A single arginine sits among the tryptophans, histidines, leucines and acidic residues that line this site on a bacterial Imm33-like domain-containing protein. The binder is a nanobody, and both chains are numbered sequentially, without an antibody numbering scheme.

Target: MTQPVLLGASRSIIDGSAEWPIHGLRHRAEGQTSGWYVWSGELSDADDFFQPWHHEHFLEQWPELAHLLDLPPGSRFLVAPGHEDHWEDPALLDV

Starting nanobody: QVQLVESGGGLVQPRGSLRLSCAASGFTVGDYSMSWYRQAPGKEREMVSTIFRKGDYTNYSDSVKGRFTISRDNAKNTVYLHMNSLKPEDTAVYYCNADETPKIPWGQGTQVTVSS

This is the structural model for those sequences.
Amino acid sequence: MTQPVLLGASRSIIDGSAEWPIHGLRHRAEGQTSGWYVWSGELSDADDFFQPWHHEHFLEQWPELAHLLDLPPGSRFLVAPGHEDHWEDPALLDV
Amino acid sequence: QVQLVESGGGLVQPRGSLRLSCAASGFTVGDYSMSWYRQAPGKEREMVSTIFRKGDYTNYSDSVKGRFTISRDNAKNTVYLHMNSLKPEDTAVYYCNADETPKIPWGQGTQVTVSS
Repeated sequence: MTQPVLLGASRSIIDGSAEWPIHGLRHRAEGQTSGWYVWSGELSDADDFFQPWHHEHFLEQWPELAHLLDLPPGSRFLVAPGHEDHWEDPALLDV
Repeated sequence: QVQLVESGGGLVQPRGSLRLSCAASGFTVGDYSMSWYRQAPGKEREMVSTIFRKGDYTNYSDSVKGRFTISRDNAKNTVYLHMNSLKPEDTAVYYCNADETPKIPWGQGTQVTVSS
């Protein structure tokens, strides 16, 4: 059986209260993690800002973002209804 | 030196208007998505509006949608928040910052007070 894949998500992403726009960034994959971190609102460097969350649950809650999870490590995105921007940030690969 | 300076706040009557300014130095506002945040006493800071890094899209929280307008002047390295139809619940200290990095220090903010 395949183990679930995890990403980091802020609490508002997980509980469905997030307001647009939604940010994402991708580090290198490690263990069970894809390297994705997804958030809305003020970005924080607090240790508990991102919580682990299954890709499957993210896709169920945020189906409009599913195609973005195919972007390679080193990618960033910023999305709102009807508008999407994504780009490469090689510095993400040095973490 | 990297710095953000918010200004333009004040005391205003309900349904009034204000324009806030966020002047940046030491970095270029056009390189980032820039947002206005606000913090009322005893509450967490909340995002109210964002202008995307390319300047081609703006976003608003539900509580301010239709009343506030964010804009940016790259030549002046300044972001604005035009506030109309102000309500007592808009009373807060308003801040700006970049959204992609936690490394830019917060400014002092600018107080907006909507009397009842």

Every structure and change in binding here comes from computation, not measurement. Each candidate carries substitutions in the nanobody and is compared with the template, the best design so far.

## Candidate 1

What's the likely effect of S33->Q + D56->E?

Result: Likely a large loss in binding. In the template, S33 in CDR1 grazes target L78, while D56 in CDR2 lies against target H83 and hydrogen-bonds to it. Both replacements are longer and may not fit, but the candidate has no reliable pose to examine.

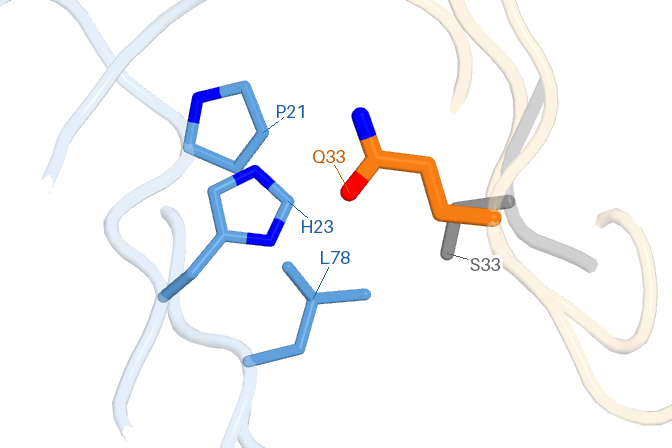
S33->Q near target P21, H23 and L78, with the old side chain gray, the new one orange and target residues blue. These views use one predicted model apiece and draw its polar contacts as dashes; only those that persist from model to model count as bonds in the text.

## Candidate 2

Is R53->G + K54->Y likely to gain or lose affinity?

Result: Likely to lose a great deal. Both original CDR2 residues form salt bridges with target D85, and R53 also rests on target W87. No dependable pose emerges, but removing both positive charges plausibly leaves that aspartate without a partner.

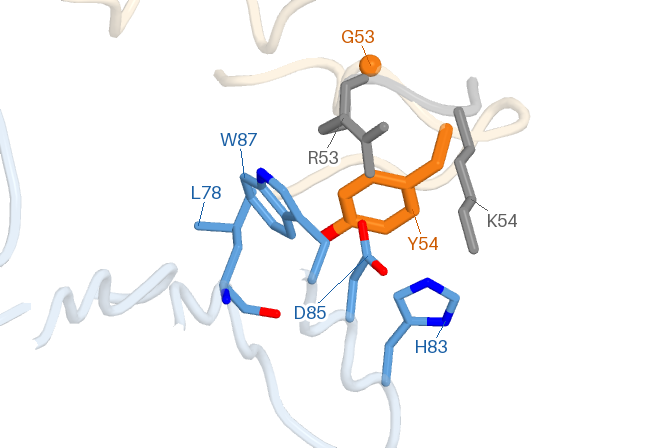
R53->G + K54->Y laid onto the template's pose, with target L78, H83, D85 and W87.

## Candidate 3

What happens to binding with S33->D + D56->W?

Result: It probably deteriorates sharply, and the binder's placement is uncertain. Aspartate would bring a charge beside the target's nonpolar L78, and tryptophan would replace the small hydrogen-bonding partner of target H83 with a bulky ring. Either could be responsible.

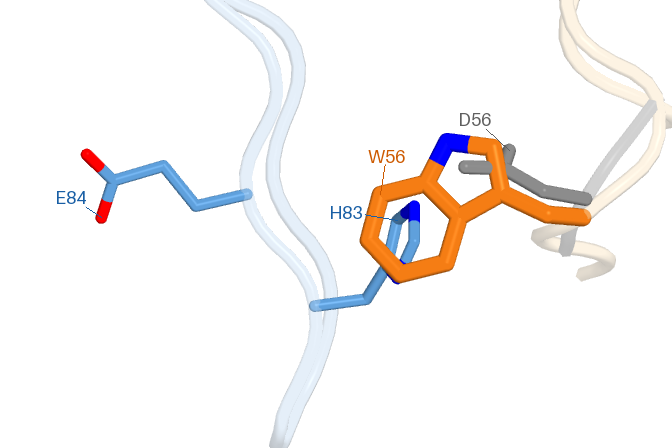
D56->W laid onto the template's pose, with target H83 and E84.

## Candidate 4

How does S33->E + D56->Y change binding?

Result: It is predicted to erode binding severely, again without a trustworthy pose. A longer acid near target L78 and an aromatic ring near target H83 may repeat the same mismatches. Since positions 33 and 56 change together, their effects cannot be separated.

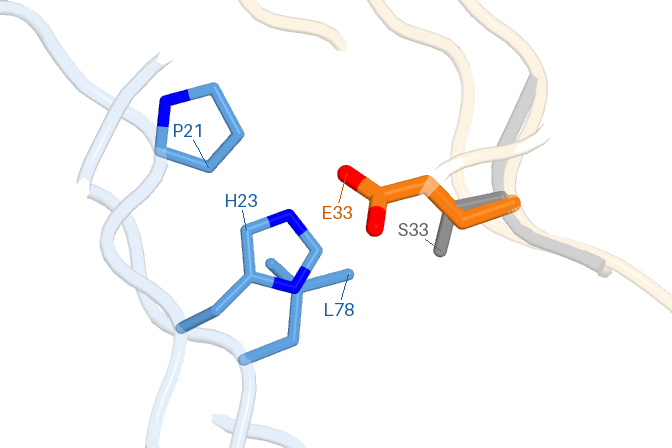
S33->E laid onto the template's pose, with target P21, H23 and L78.

## Candidate 5

Does binding go down after E100->L + P102->I?

Result: Yes, it is expected to fall steeply. In CDR3, E100 lies against target H23 and W87, and P102 against target L43. The candidate cannot be placed reliably. Position 100 may need a polar group, or the branched isoleucine may distort the loop.

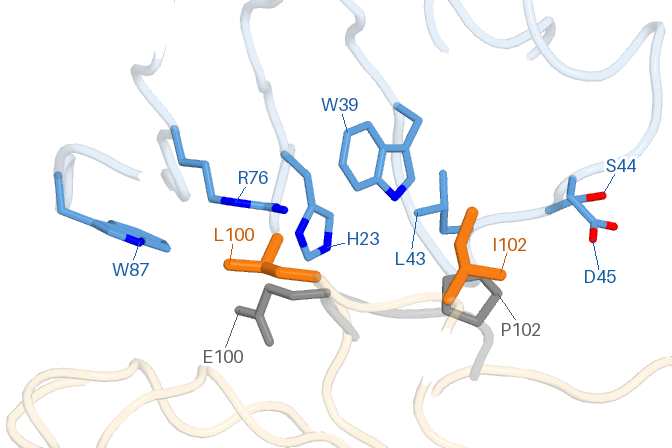
E100->L + P102->I with target H23, W39, L43, S44, D45, R76 and W87.

## Candidate 6

What's the likely effect of D99->P + P102->L?

Result: Likely a gain in binding. P99 keeps the aspartate's contact with target H23, while L102 reaches beyond target L43 to S44 and D45. Proline may stiffen CDR3 as leucine covers more surface, apparently outweighing a lost hydrogen bond from binder N59 to the backbone of target W20. This candidate becomes the template.

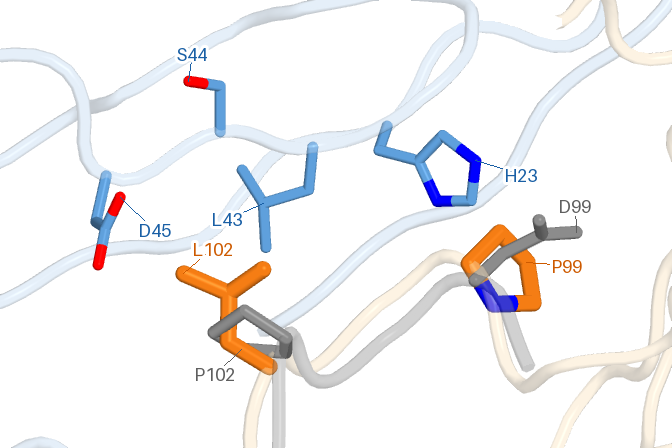
D99->P + P102->L with target H23, L43, S44 and D45.

## Candidate 7

Is S33->G + F52->Y likely to gain or lose affinity?

Result: Likely to lose heavily, with no credible pose. F52 in CDR2 nestles among target P21, L78, V79 and H83, a mostly nonpolar patch where tyrosine's hydroxyl may be unwelcome. Glycine also gives up the light touch on target L78 and could loosen CDR1.

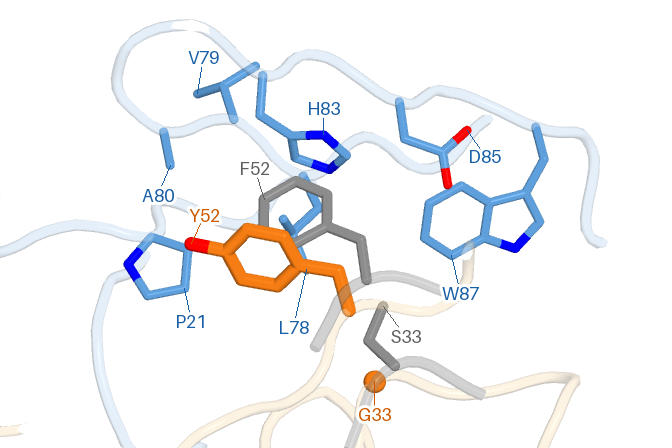
S33->G + F52->Y with target P21, L78, V79, A80, H83, D85 and W87.

## Candidate 8

What happens to binding with F52->I + E100->Q?

Result: It probably deteriorates greatly. I52 still meets target P21, L78 and H83 but misses V79. Q100 keeps a backbone hydrogen bond with target R76 and adds contact with target H23, which binder P99 loses. Binder Y57 shifts from target H83 to W20 and P81, and binder N59 regains its hydrogen bond. Losing the ring or the charge may cost more than these adjustments return.

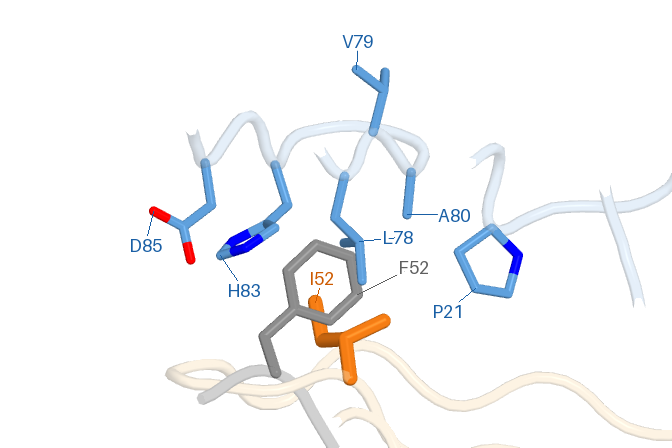
F52->I with target P21, L78, V79, A80, H83 and D85.

## Candidate 9

How does S33->P + K103->R change binding?

Result: It is predicted to boost binding. Where serine only brushed target L78, proline's compact nonpolar ring settles against L78 and W87. In CDR3, K103 has no steady partner, and R103 comes near target R76, a like charge that seems unhelpful. However, binder E100 gains a salt bridge with R76, plus packing and a hydrogen bond with target H23. Both substitutions enter the template, with neither's share isolated.

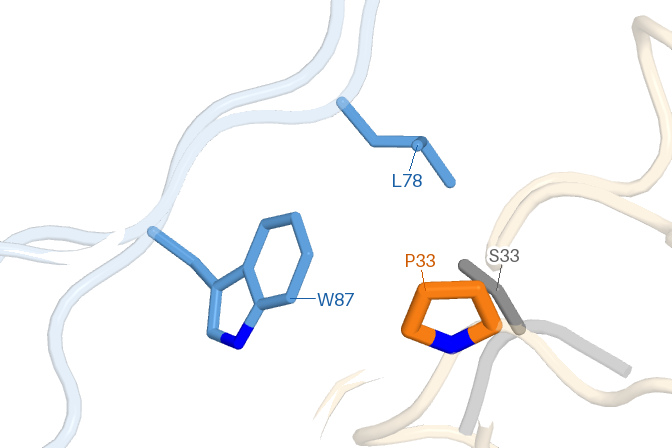
S33->P with target L78 and W87.

## Candidate 10

Does binding go down after L102->R + R103->K?

Result: Yes, it is expected to decline. R102 keeps contact with target L43 and D45 and forms a salt bridge with D45, but loses target S44. K103 leaves target R76 and just skims A91, while binder E100 picks up target W39. The charges look better matched, so the contacts do not readily explain the loss.

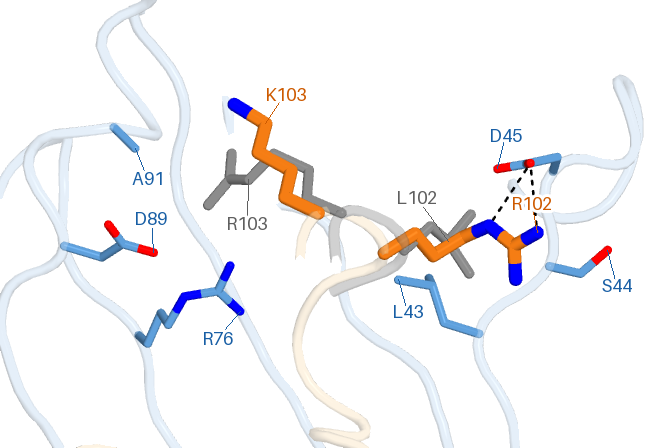
L102->R + R103->K with target L43, S44, D45, R76, D89 and A91.

## Candidate 11

What's the likely effect of F52->Y + E100->D?

Result: Likely a large loss in binding. Y52 retains target L78 and H83 but loses P21 and V79. Binder Y57 and N59 also leave P21, and binder D56 loses its hydrogen bond to H83, suggesting that CDR2 is unseated. The shorter D100 trades target H23 and W87 for W39, keeping the salt bridge and backbone hydrogen bond with target R76.

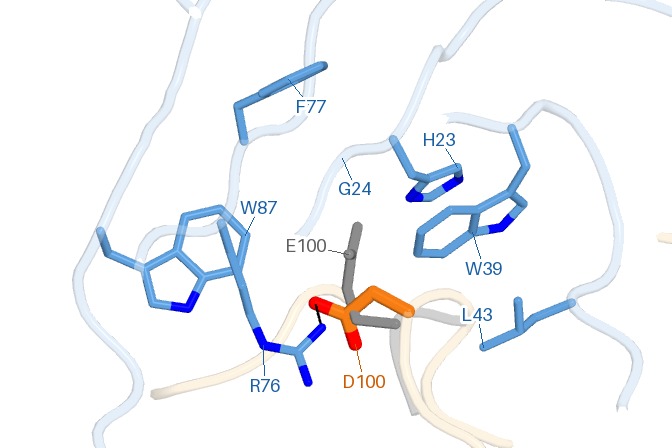
E100->D with target H23, G24, W39, L43, R76, F77 and W87.

## Candidate 12

Is N59->T + E100->D likely to gain or lose affinity?

Result: Likely to gain. T59 in CDR2 rests on target P21 as asparagine did, and its methyl group may suit that ring, though binder Y57 loses touch with it. D100 again lies against target W39 and holds R76. Candidate 11 shares E100->D, which points to F52->Y as the probable liability there. The template takes both substitutions.

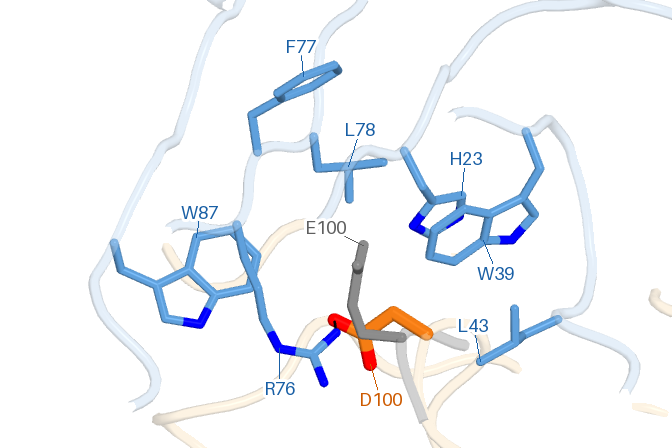
E100->D with target H23, W39, L43, R76, F77, L78 and W87.

## Candidate 13

What happens to binding with D56->Y + T101->I?

Result: It probably deteriorates sharply, leaving no reliable pose. In this template, D56 only grazes target H83, and T101 in CDR3 only grazes target L43 and R76. Such faint contacts explain little, though added bulk could disturb either loop.

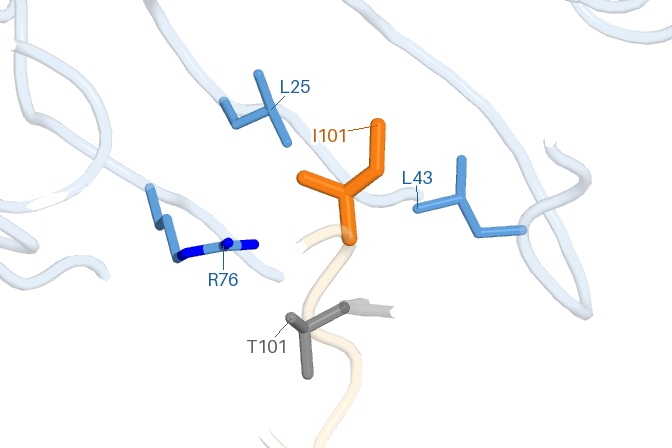
T101->I with target L25, L43 and R76.

## Candidate 14

How does D31->Y + T101->I change binding?

Result: It is predicted to erode binding severely. Y31 in CDR1 merely brushes target W87, as aspartate did, and I101 adds only a faint touch on target D89. Binder D100 gains a hydrogen bond with target H23 and binder L102 reaches target S44, but salt bridges break between binder D100 and target R76, and between binder R103 and target D89. Isoleucine, shared with candidate 13, may shift CDR3 away from these partners.

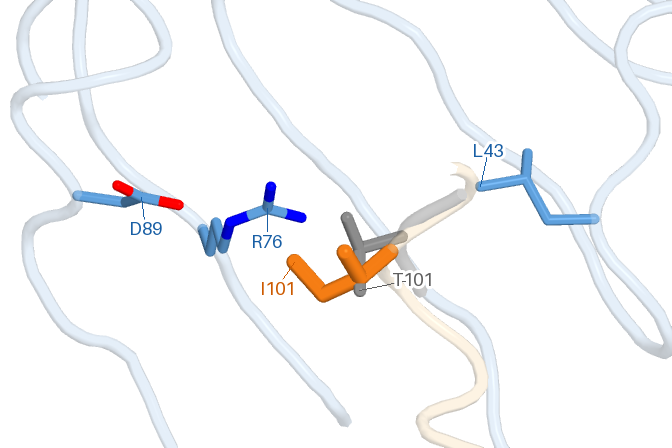
T101->I with target L43, R76 and D89.

## Candidate 15

Does binding go down after F52->H + P99->D?

Result: Yes, it is expected to drop steeply. H52 keeps target L78 but exchanges P21, V79 and H83 for W87 and a hydrogen bond with D85. Binder Y57 gains target P21 and L78, while binder T59 leaves P21. D99 still touches target H23 but lacks proline's backbone-to-backbone hydrogen bond with target L43. Both loops appear to lose an anchor.

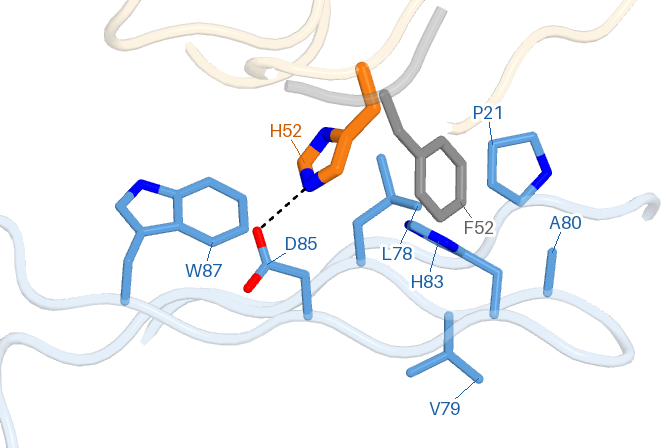
F52->H with target P21, L78, V79, A80, H83, D85 and W87.

## Candidate 16

What's the likely effect of F52->R + D100->H?

Result: Likely a large loss in binding, with no dependable pose. Arginine would put a charge into the mostly nonpolar patch around target L78, and histidine would remove the acid that pairs with target R76. Either change could account for the loss.

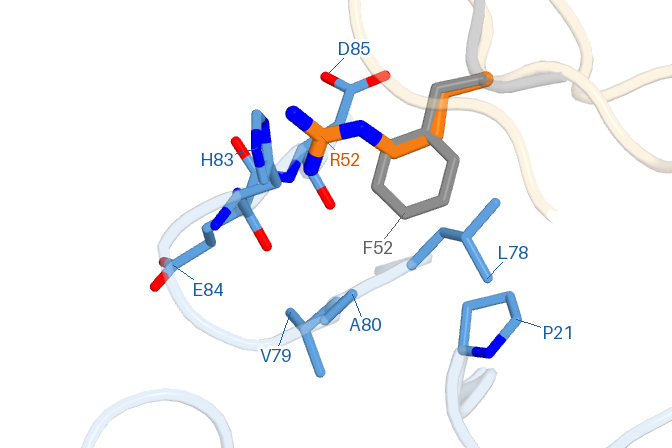
F52->R laid onto the template's pose, with target P21, L78, V79, A80, H83, E84 and D85.

## What the target wants

The best design is candidate 12, carrying S33->P + N59->T + D99->P + E100->D + P102->L + K103->R. Its modelled interface is confident, and it is predicted to bind far better than the start.

Final nanobody: QVQLVESGGGLVQPRGSLRLSCAASGFTVGDYPMSWYRQAPGKEREMVSTIFRKGDYTTYSDSVKGRFTISRDNAKNTVYLHMNSLKPEDTAVYYCNAPDTLRIPWGQGTQVTVSS

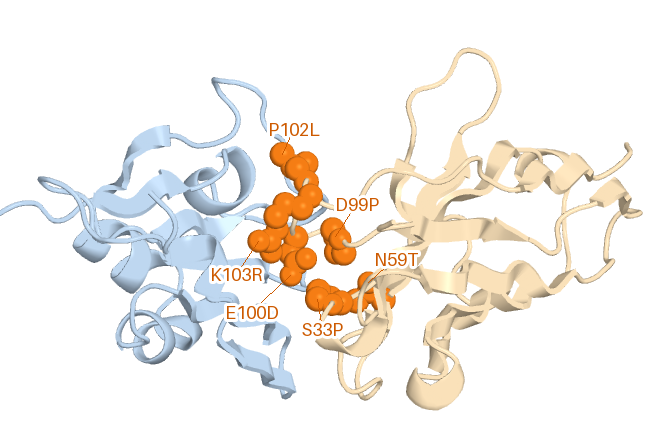
The final complex, with the target pale blue, the binder pale orange and side chains that differ from the start as orange spheres.

The predictions favor nonpolar packing around target L78: phenylalanine at binder position 52 and a compact proline at 33, flanked by binder Y57 on target A80 and H83 and binder T59 on target P21. In CDR3, they favor proline at 99 against target H23 and leucine at 102 against target L43 and D45.

They also favor matched charges: an acid at binder position 100 for target R76, and binder R53 and R103 for target D85 and D89. The unchanged framework adds a salt bridge from binder R45 to target E42, with binder Y37 and M47 packing nearby.

The predictions count against replacing F52, neutralizing position 100, stripping the positive charges from 53 and 54, placing acids or glutamine at 33, enlarging D56, or putting isoleucine at 101. Because every substitution comes paired with another, these preferences remain inferences.